The target is the biotin carboxyl carrier protein subunit of acetyl-CoA carboxylase, from Bacteroidota.

Target sequence: MDQLIKAMGYADKKIQAFKELKAPMPGLILEIQVSEGQDIEEGDTLLILEAMKMENVIKAPGSGKVKRILLEKGAKVDKNEVIIEMA

Starting nanobody, numbered sequentially along the chain: DVQLVESGGGLVQAGGSLRVSCAASGRTSDIKLTGWFRQAPGKEREFVAAITSDGLIEYYADSVKGRFTISRDSAKNTVYLQMNSLKPEDTAVYYCAAIVEPIPDNLNEPEEYNYWGQGTQVTVSS

This is the structural model for those sequences.
């Protein structure tokens, strides 16, 4: 059982909490799909950016509760700019 | 070497749905991004959608946004393209492609992809 759990340790990389969602590239925020106070899980869609002439759907890398949303639809972002803070 | 095999193509009526699959084999741990392109007769191969190997970023061409969803199953080394609300204009051969180098800014260009499948035909009838 311990070796099975250790083999599943690669899956355990997904349990990391995150404190901030930062923009992965420069772009324009088209949509924010979460609200302050909302509980989210890994893989939930957080926002949609327009960058590189295409839509970029940004997913949650882990679970948590949204504390603040620092930017809104229509905002331009730079790479690594914080968009969402987690509680 | 990475090998990509598409499956799931077929004939579907307009407004219908179809899911195509891209199974990867070989040195699949090298893959950074997997994408879908399509080519209609007499047209250039055009970008459709892509997903990073960690699944955290999905990319969509404007022509398919809201209708197509890309996803992956890392346990099966397989990427899926769920195509909903299909139109006759979606008729094409759909190609799976993979990038094994750092993901470029111009990932919508076919030249940036290192490996390609042989394609699966999707035909949307009225």
């Amino acid at each position: 059982m311990d070796q099975l759990i250790k083999a599943m340790g690669y899956a355990d990389k997904k349990i990391q909490a995150f404190k901030e969602l930062k923009a992965p590239m420069p772009g324009l925020i088209l949509e924010i799909q979460v609200s302050e106070g909302q509980d989210i899980e890994e893989g939930d869609t957080l926002l949609i950016l327009e960058a590189m002439k295409m839509e970029n759907v940004i997913k949650a890398p882990g679970s948590g509760k949204v504390k603040r949303i620092l930017l809104e639809k229509g905002a331009k972002v730079d790479k690594n700019e914080v968009i969402i803070e987690m509680a | 070497d990475v090998q990509l095999v598409e499956s799931g193509g077929g004939l579907v009526q307009a407004g219908g749905s179809l899911r195509v699959s891209c199974a990867a084999s070989g040195r699949t741990s090298d893959i950074k991004l997997t994408g879908w392109f399509r080519q209609a007769p007499g047209k250039e191969r055009e970008f459709v959608a892509a997903i990073t190997s960690d699944g955290l970023i999905e990319y969509y061409a404007d022509s398919v946004k809201g209708r197509f969803t890309i996803s992956r199953d890392s346990a099966k080394n397989t990427v899926y393209l769920q195509m909903n609300s299909l139109k006759p204009e979606d008729t094409a051969v759909y190609y799976c492609a993979a990038i094994v180098e750092p993901i470029p800014d111009n990932l919508n260009e076919p030249e940036e992809y290192n490996y390609w499948g042989q394609g699966t035909q999707v035909t949307v009838s009225s």

All structures and binding effects described here come from computation and were not measured in a laboratory.

The first mutant changed I to T at position 57, in the nanobody's CDR2, where isoleucine rested against the target's P24. The substitution was predicted to be very harmful. No reliable binding pose emerged, perhaps because a smaller, polar side chain makes a poor partner for the nonpolar proline ring.

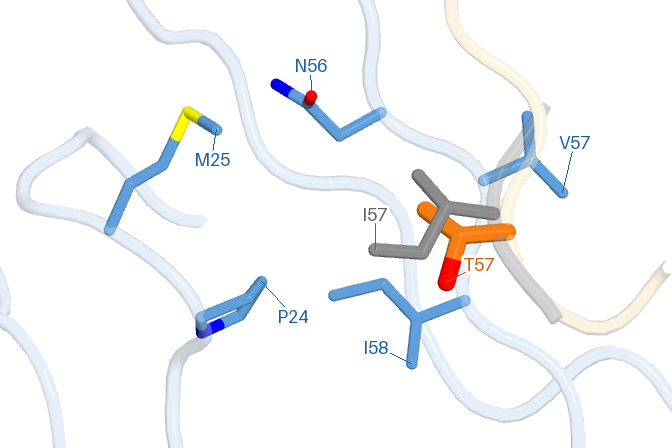
I to T at position 57 near target P24, M25 and I58, with the old side chain gray, the new one orange and target residues blue. Here and below, any dashes link polar atoms that lie close in one sampled model; the discussion ignores those that don't recur across predictions.

With the starting design still the template, the next mutant paired S to F at position 29 (CDR1) with N to H at position 114 (CDR3). Neither original residue had a lasting contact with the target. The pair was predicted to be harmless, with no real gain, and was not kept. Neither new ring found a steady partner.

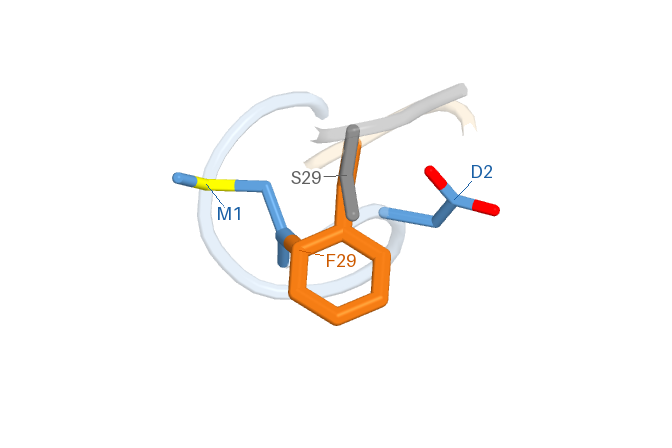
S to F at position 29, with target M1 and D2.

Another mutant changed I to G at position 57, removing the side chain that touched target P24. This was predicted to be highly harmful. Again the complex could not be placed with confidence, suggesting that it depends on a hydrophobic side chain here.

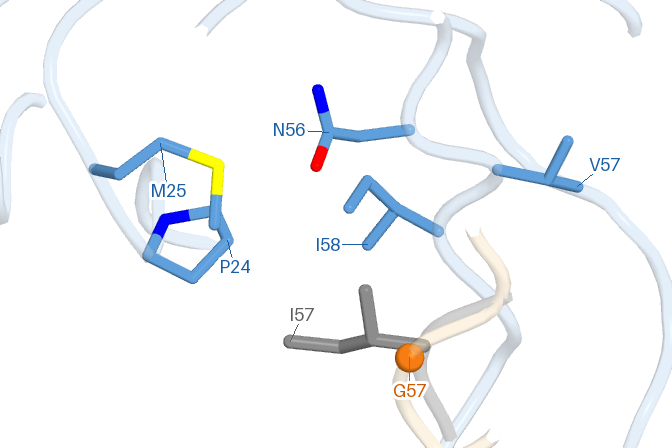
I to G at position 57, overlaid on the template's pose, with target P24, M25 and I58.

Next came L to F at position 56 together with I to F at position 57. L56 lay against target P61 and shared a backbone hydrogen bond with K59, while I57 touched P24. The prediction was strongly harmful, with no dependable pose. Rigid rings may fit poorly where aliphatic side chains sat, though neither substitution can be blamed alone.

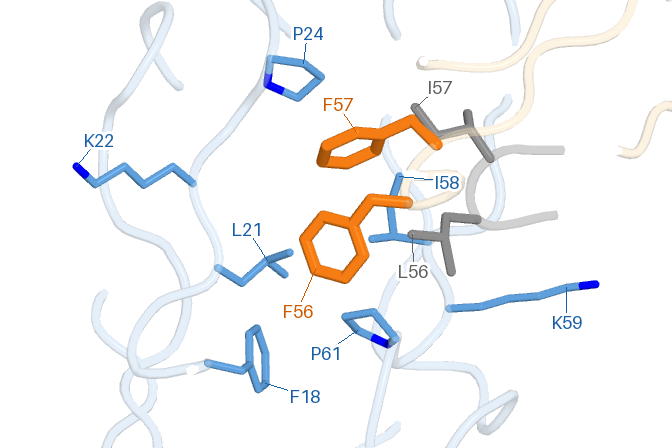
L to F at position 56 and I to F at position 57, with target P24, I58, K59 and P61.

The following mutant combined S to A at position 53 (CDR2) with L to P at position 107 (CDR3). S53 had no regular target contact, and L107 leaned on target M54. Together they were predicted to be helpful, and this became the template. A53 stayed out of contact and P107 still touched M54, but nearby D105 gained a salt bridge to target K79, and N106 reached target M52. Proline may have steadied the loop in a useful shape, although its effect was not separated from the alanine's.

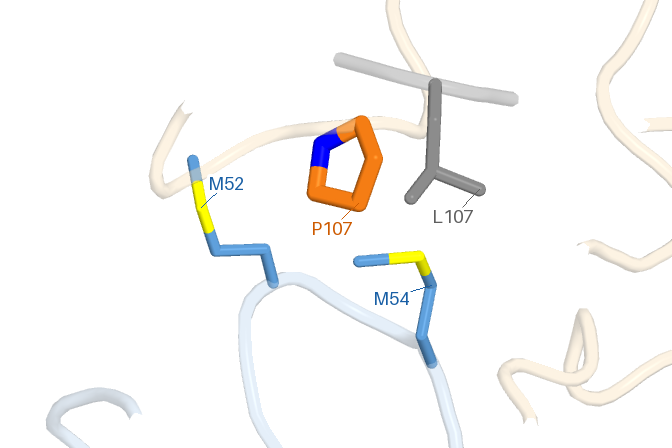
L to P at position 107, with target M52 and M54.

On that template, S to D at position 29 was joined by N to Y at position 106. S29 made no steady contact, and N106 touched only target M52. This mutant was predicted to be very helpful, and both substitutions were carried forward. Y106 spread across target M25, A51, M52 and M54 and hydrogen-bonded to the backbone of P26. The nanobody's D105 also reached M25, while Y59 and P107 lost touch with M54. An aromatic ring suits flexible, nonpolar methionines, so tyrosine is the likelier contributor, but a role for D29, which made no steady contact, cannot be excluded.

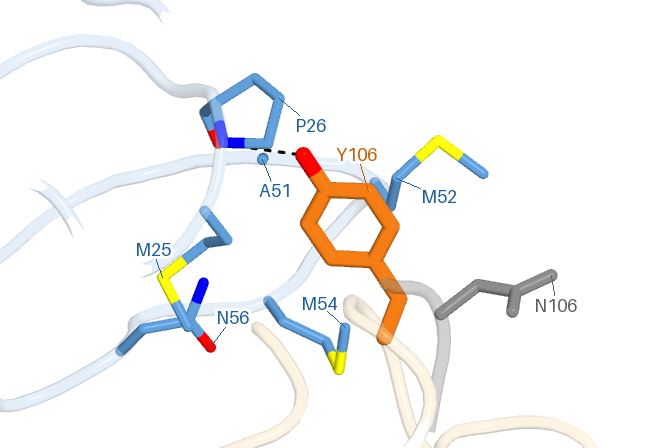
N to Y at position 106, with target M25, P26, A51, M52 and M54.

Then came Y to F at position 113, a CDR3 residue with no persistent target contact. Removing the hydroxyl was predicted to be helpful, and the mutant became the new template. F113 did not engage the target either, but Y59 regained target M54 and D105 picked up target P26. The benefit may have been indirect, through the way the loop settled.

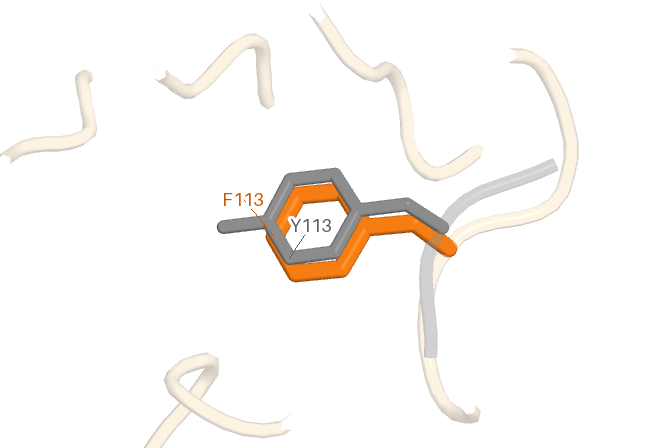
Y to F at position 113, with no target residue close enough to show.

The next substitution was E to L at position 58 in CDR2. The glutamate lay along target K59, formed a salt bridge with it, and shared a backbone hydrogen bond with target V57. The change was predicted to be harmless but no improvement, so the template stood. Leucine preserved the packing and the backbone bond, which apparently mattered more than the lost charge pair. Contact between I57 and target M25, and a salt bridge from nanobody K65 to target E55, also disappeared at no evident cost.

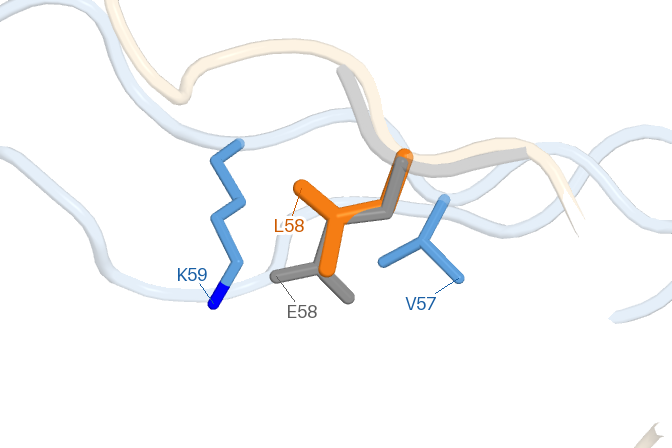
E to L at position 58, with target V57 and K59.

Another mutant combined L to I at position 56 with E to R at position 58. Both original residues contacted target K59, L56 through its backbone and E58 through its side chain, and L56 also touched P61. The combination was predicted to be very harmful. The backbone bonds survived, but R58 put a positive charge beside K59, while I57 lost target M25 and D105 lost target P26. Since a neutral residue was tolerated at 58, repulsion is a plausible cause, though isoleucine may have contributed.

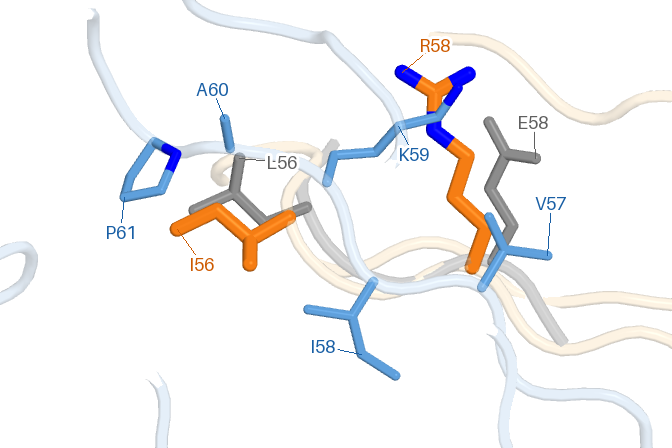
E to R at position 58 and L to I at position 56, with target V57, K59 and P61.

L to M at position 56 was then tried with D to A at position 105. Leucine had its contacts with target K59 and P61, while aspartate sat against M25 and P26 and paired with K79. In the predictions, this mutant was severely harmful. M56 kept leucine's contacts and added packing on K59, whereas A105 only grazed M25. The loss of aspartate's salt bridge and packing seems the better explanation, although it was not tested alone.

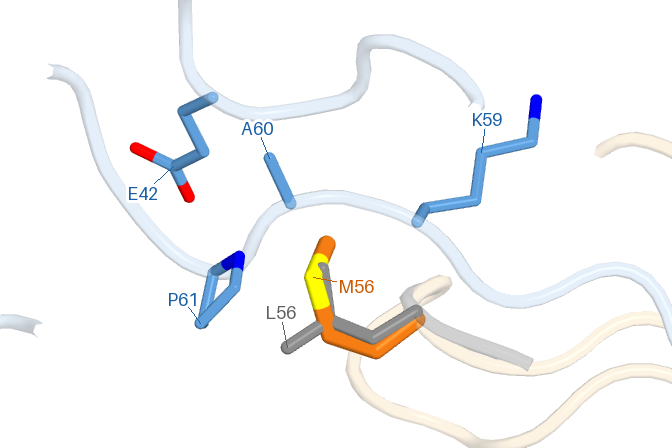
L to M at position 56, with target K59, A60 and P61.

The next mutant changed Y to E at position 59, where the CDR2 tyrosine covered target M25, M54 and N56. A strongly harmful effect was predicted. Glutamate still reached M54 and N56 but not M25. I57 and D105 lost M25 too, and D105 lost P26. A charged side chain was probably a poor replacement for a broad ring between methionines.

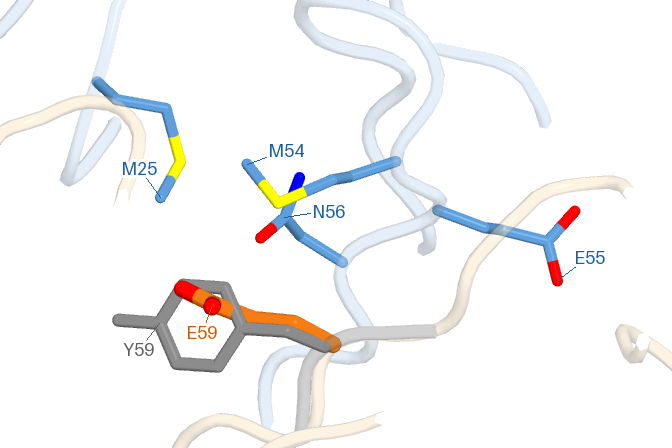
Y to E at position 59, with target M25, M54 and N56.

Y to P at position 106 replaced the residue that spanned target M25, A51, M52 and M54 and bonded to P26. It was predicted to be very harmful. Proline touched only M52 and M54, and neighboring D105 lost both P26 and the K79 salt bridge. This supports the idea that tyrosine's reach and hydrogen bond matter, though proline may also have distorted the loop.

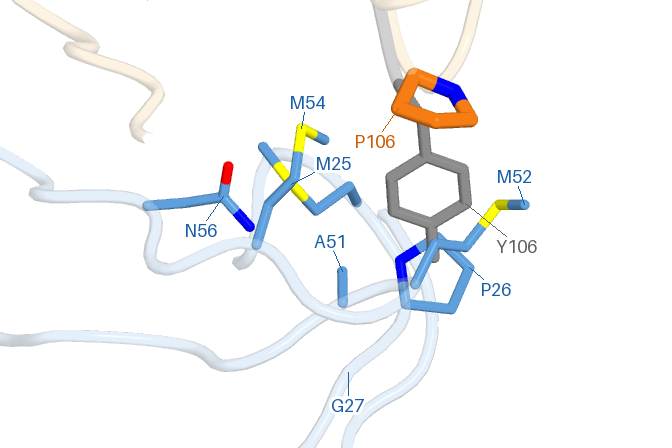
Y to P at position 106, with target M25, P26, A51, M52 and M54.

In CDR1, K to N at position 32 altered a residue with no stable target contact. The swap was predicted to be neutral and was not adopted. Asparagine also stayed clear, so the charge here seemed to matter little.

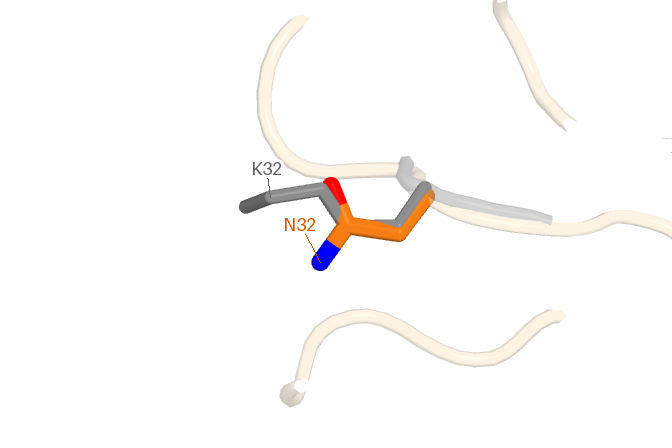
K to N at position 32, with no target residue in range.

Back in CDR3, N to L at position 108 replaced an asparagine that rested on target M54. The predicted effect was markedly harmful. Leucine still touched M54, but Y59 lost target M25, and D105 lost both M25 and P26. Although leucine would ordinarily suit a methionine, asparagine may have been supporting the loop shape that positioned those other residues.

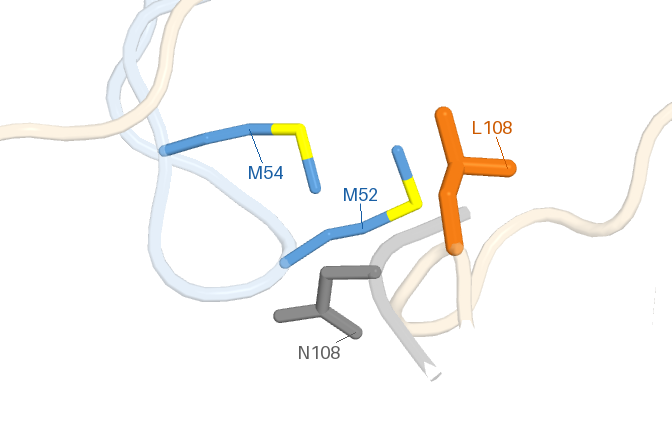
N to L at position 108, with target M52 and M54.

E to G at position 101 removed a CDR3 side chain that made no consistent target contact. This was predicted to be harmless, without improving on the template. Glycine made no steady contact either, and the loop apparently tolerated the added flexibility.

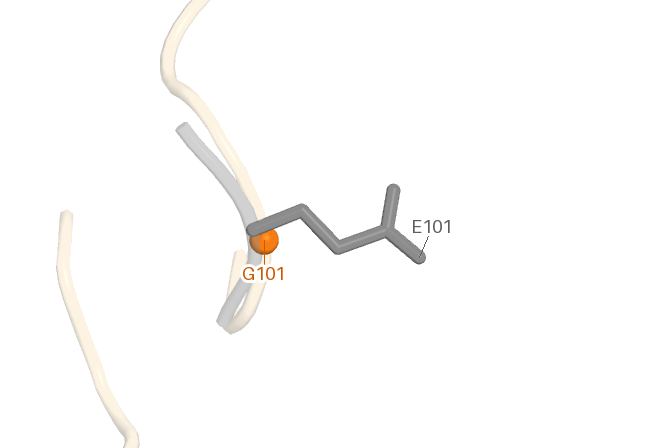
E to G at position 101, with no target residue near enough to draw.

A further mutant combined G to T at position 55 with L to P at position 56. G55 only brushed target K59, while L56 bonded to its backbone and touched P61. The pair was predicted to be very harmful. T55 made no steady contact, and P56 kept the backbone bond and lay against K59 and P61. These contacts do not explain so large a drop, though both substitutions restrict the backbone and may have strained the CDR2 turn.

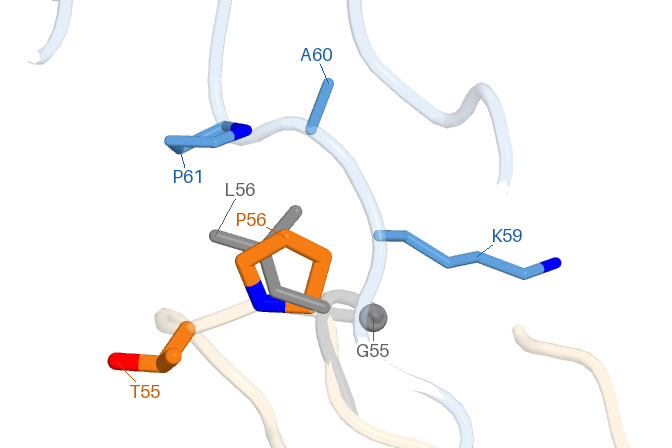
L to P at position 56 and G to T at position 55, with target K59, A60 and P61.

The best design overall was the template established by Y to F at position 113. It also carried S to D at 29, S to A at 53, N to Y at 106 and L to P at 107. It was predicted to bind far better than the starting nanobody, with a confidently modelled interface.

Final sequence: DVQLVESGGGLVQAGGSLRVSCAASGRTDDIKLTGWFRQAPGKEREFVAAITADGLIEYYADSVKGRFTISRDSAKNTVYLQMNSLKPEDTAVYYCAAIVEPIPDYPNEPEEFNYWGQGTQVTVSS

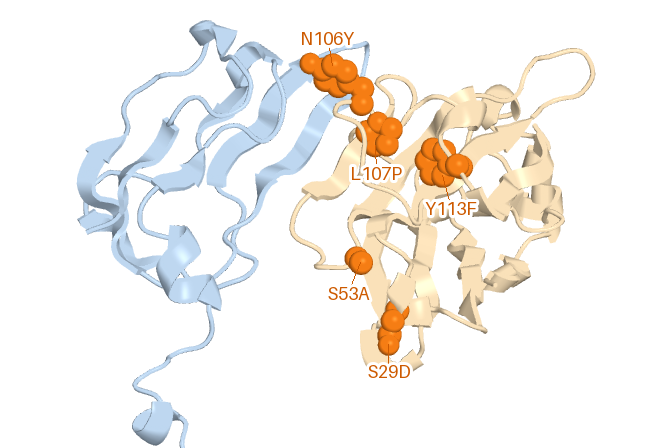
The final complex, with the target pale blue, the nanobody pale orange and side chains that differ from the start shown as orange spheres.

The predictions favor a binder that pairs with the target's exposed strand and covers the methionines beside it. Nanobody L56, E58 and Y60 supply backbone hydrogen bonds to target K59, V57 and E55. Position 57 favors isoleucine against target P24, M25 and I58, and position 59 favors tyrosine across M25, M54 and N56. Position 58 accepts glutamate or leucine, but a positive charge facing target K59 is probably best avoided.

In CDR3, the predictions favor tyrosine at 106 to span the methionine patch and bond to target P26, aspartate at 105 to meet target K79, and asparagine over leucine at 108, beside M54. P107 and F113 are worth keeping, possibly for loop shape. They disfavor small or polar residues at 57, glutamate at 59 and proline at 106. G55 and L56 are safest left alone, although their replacements were only ever tried in pairs.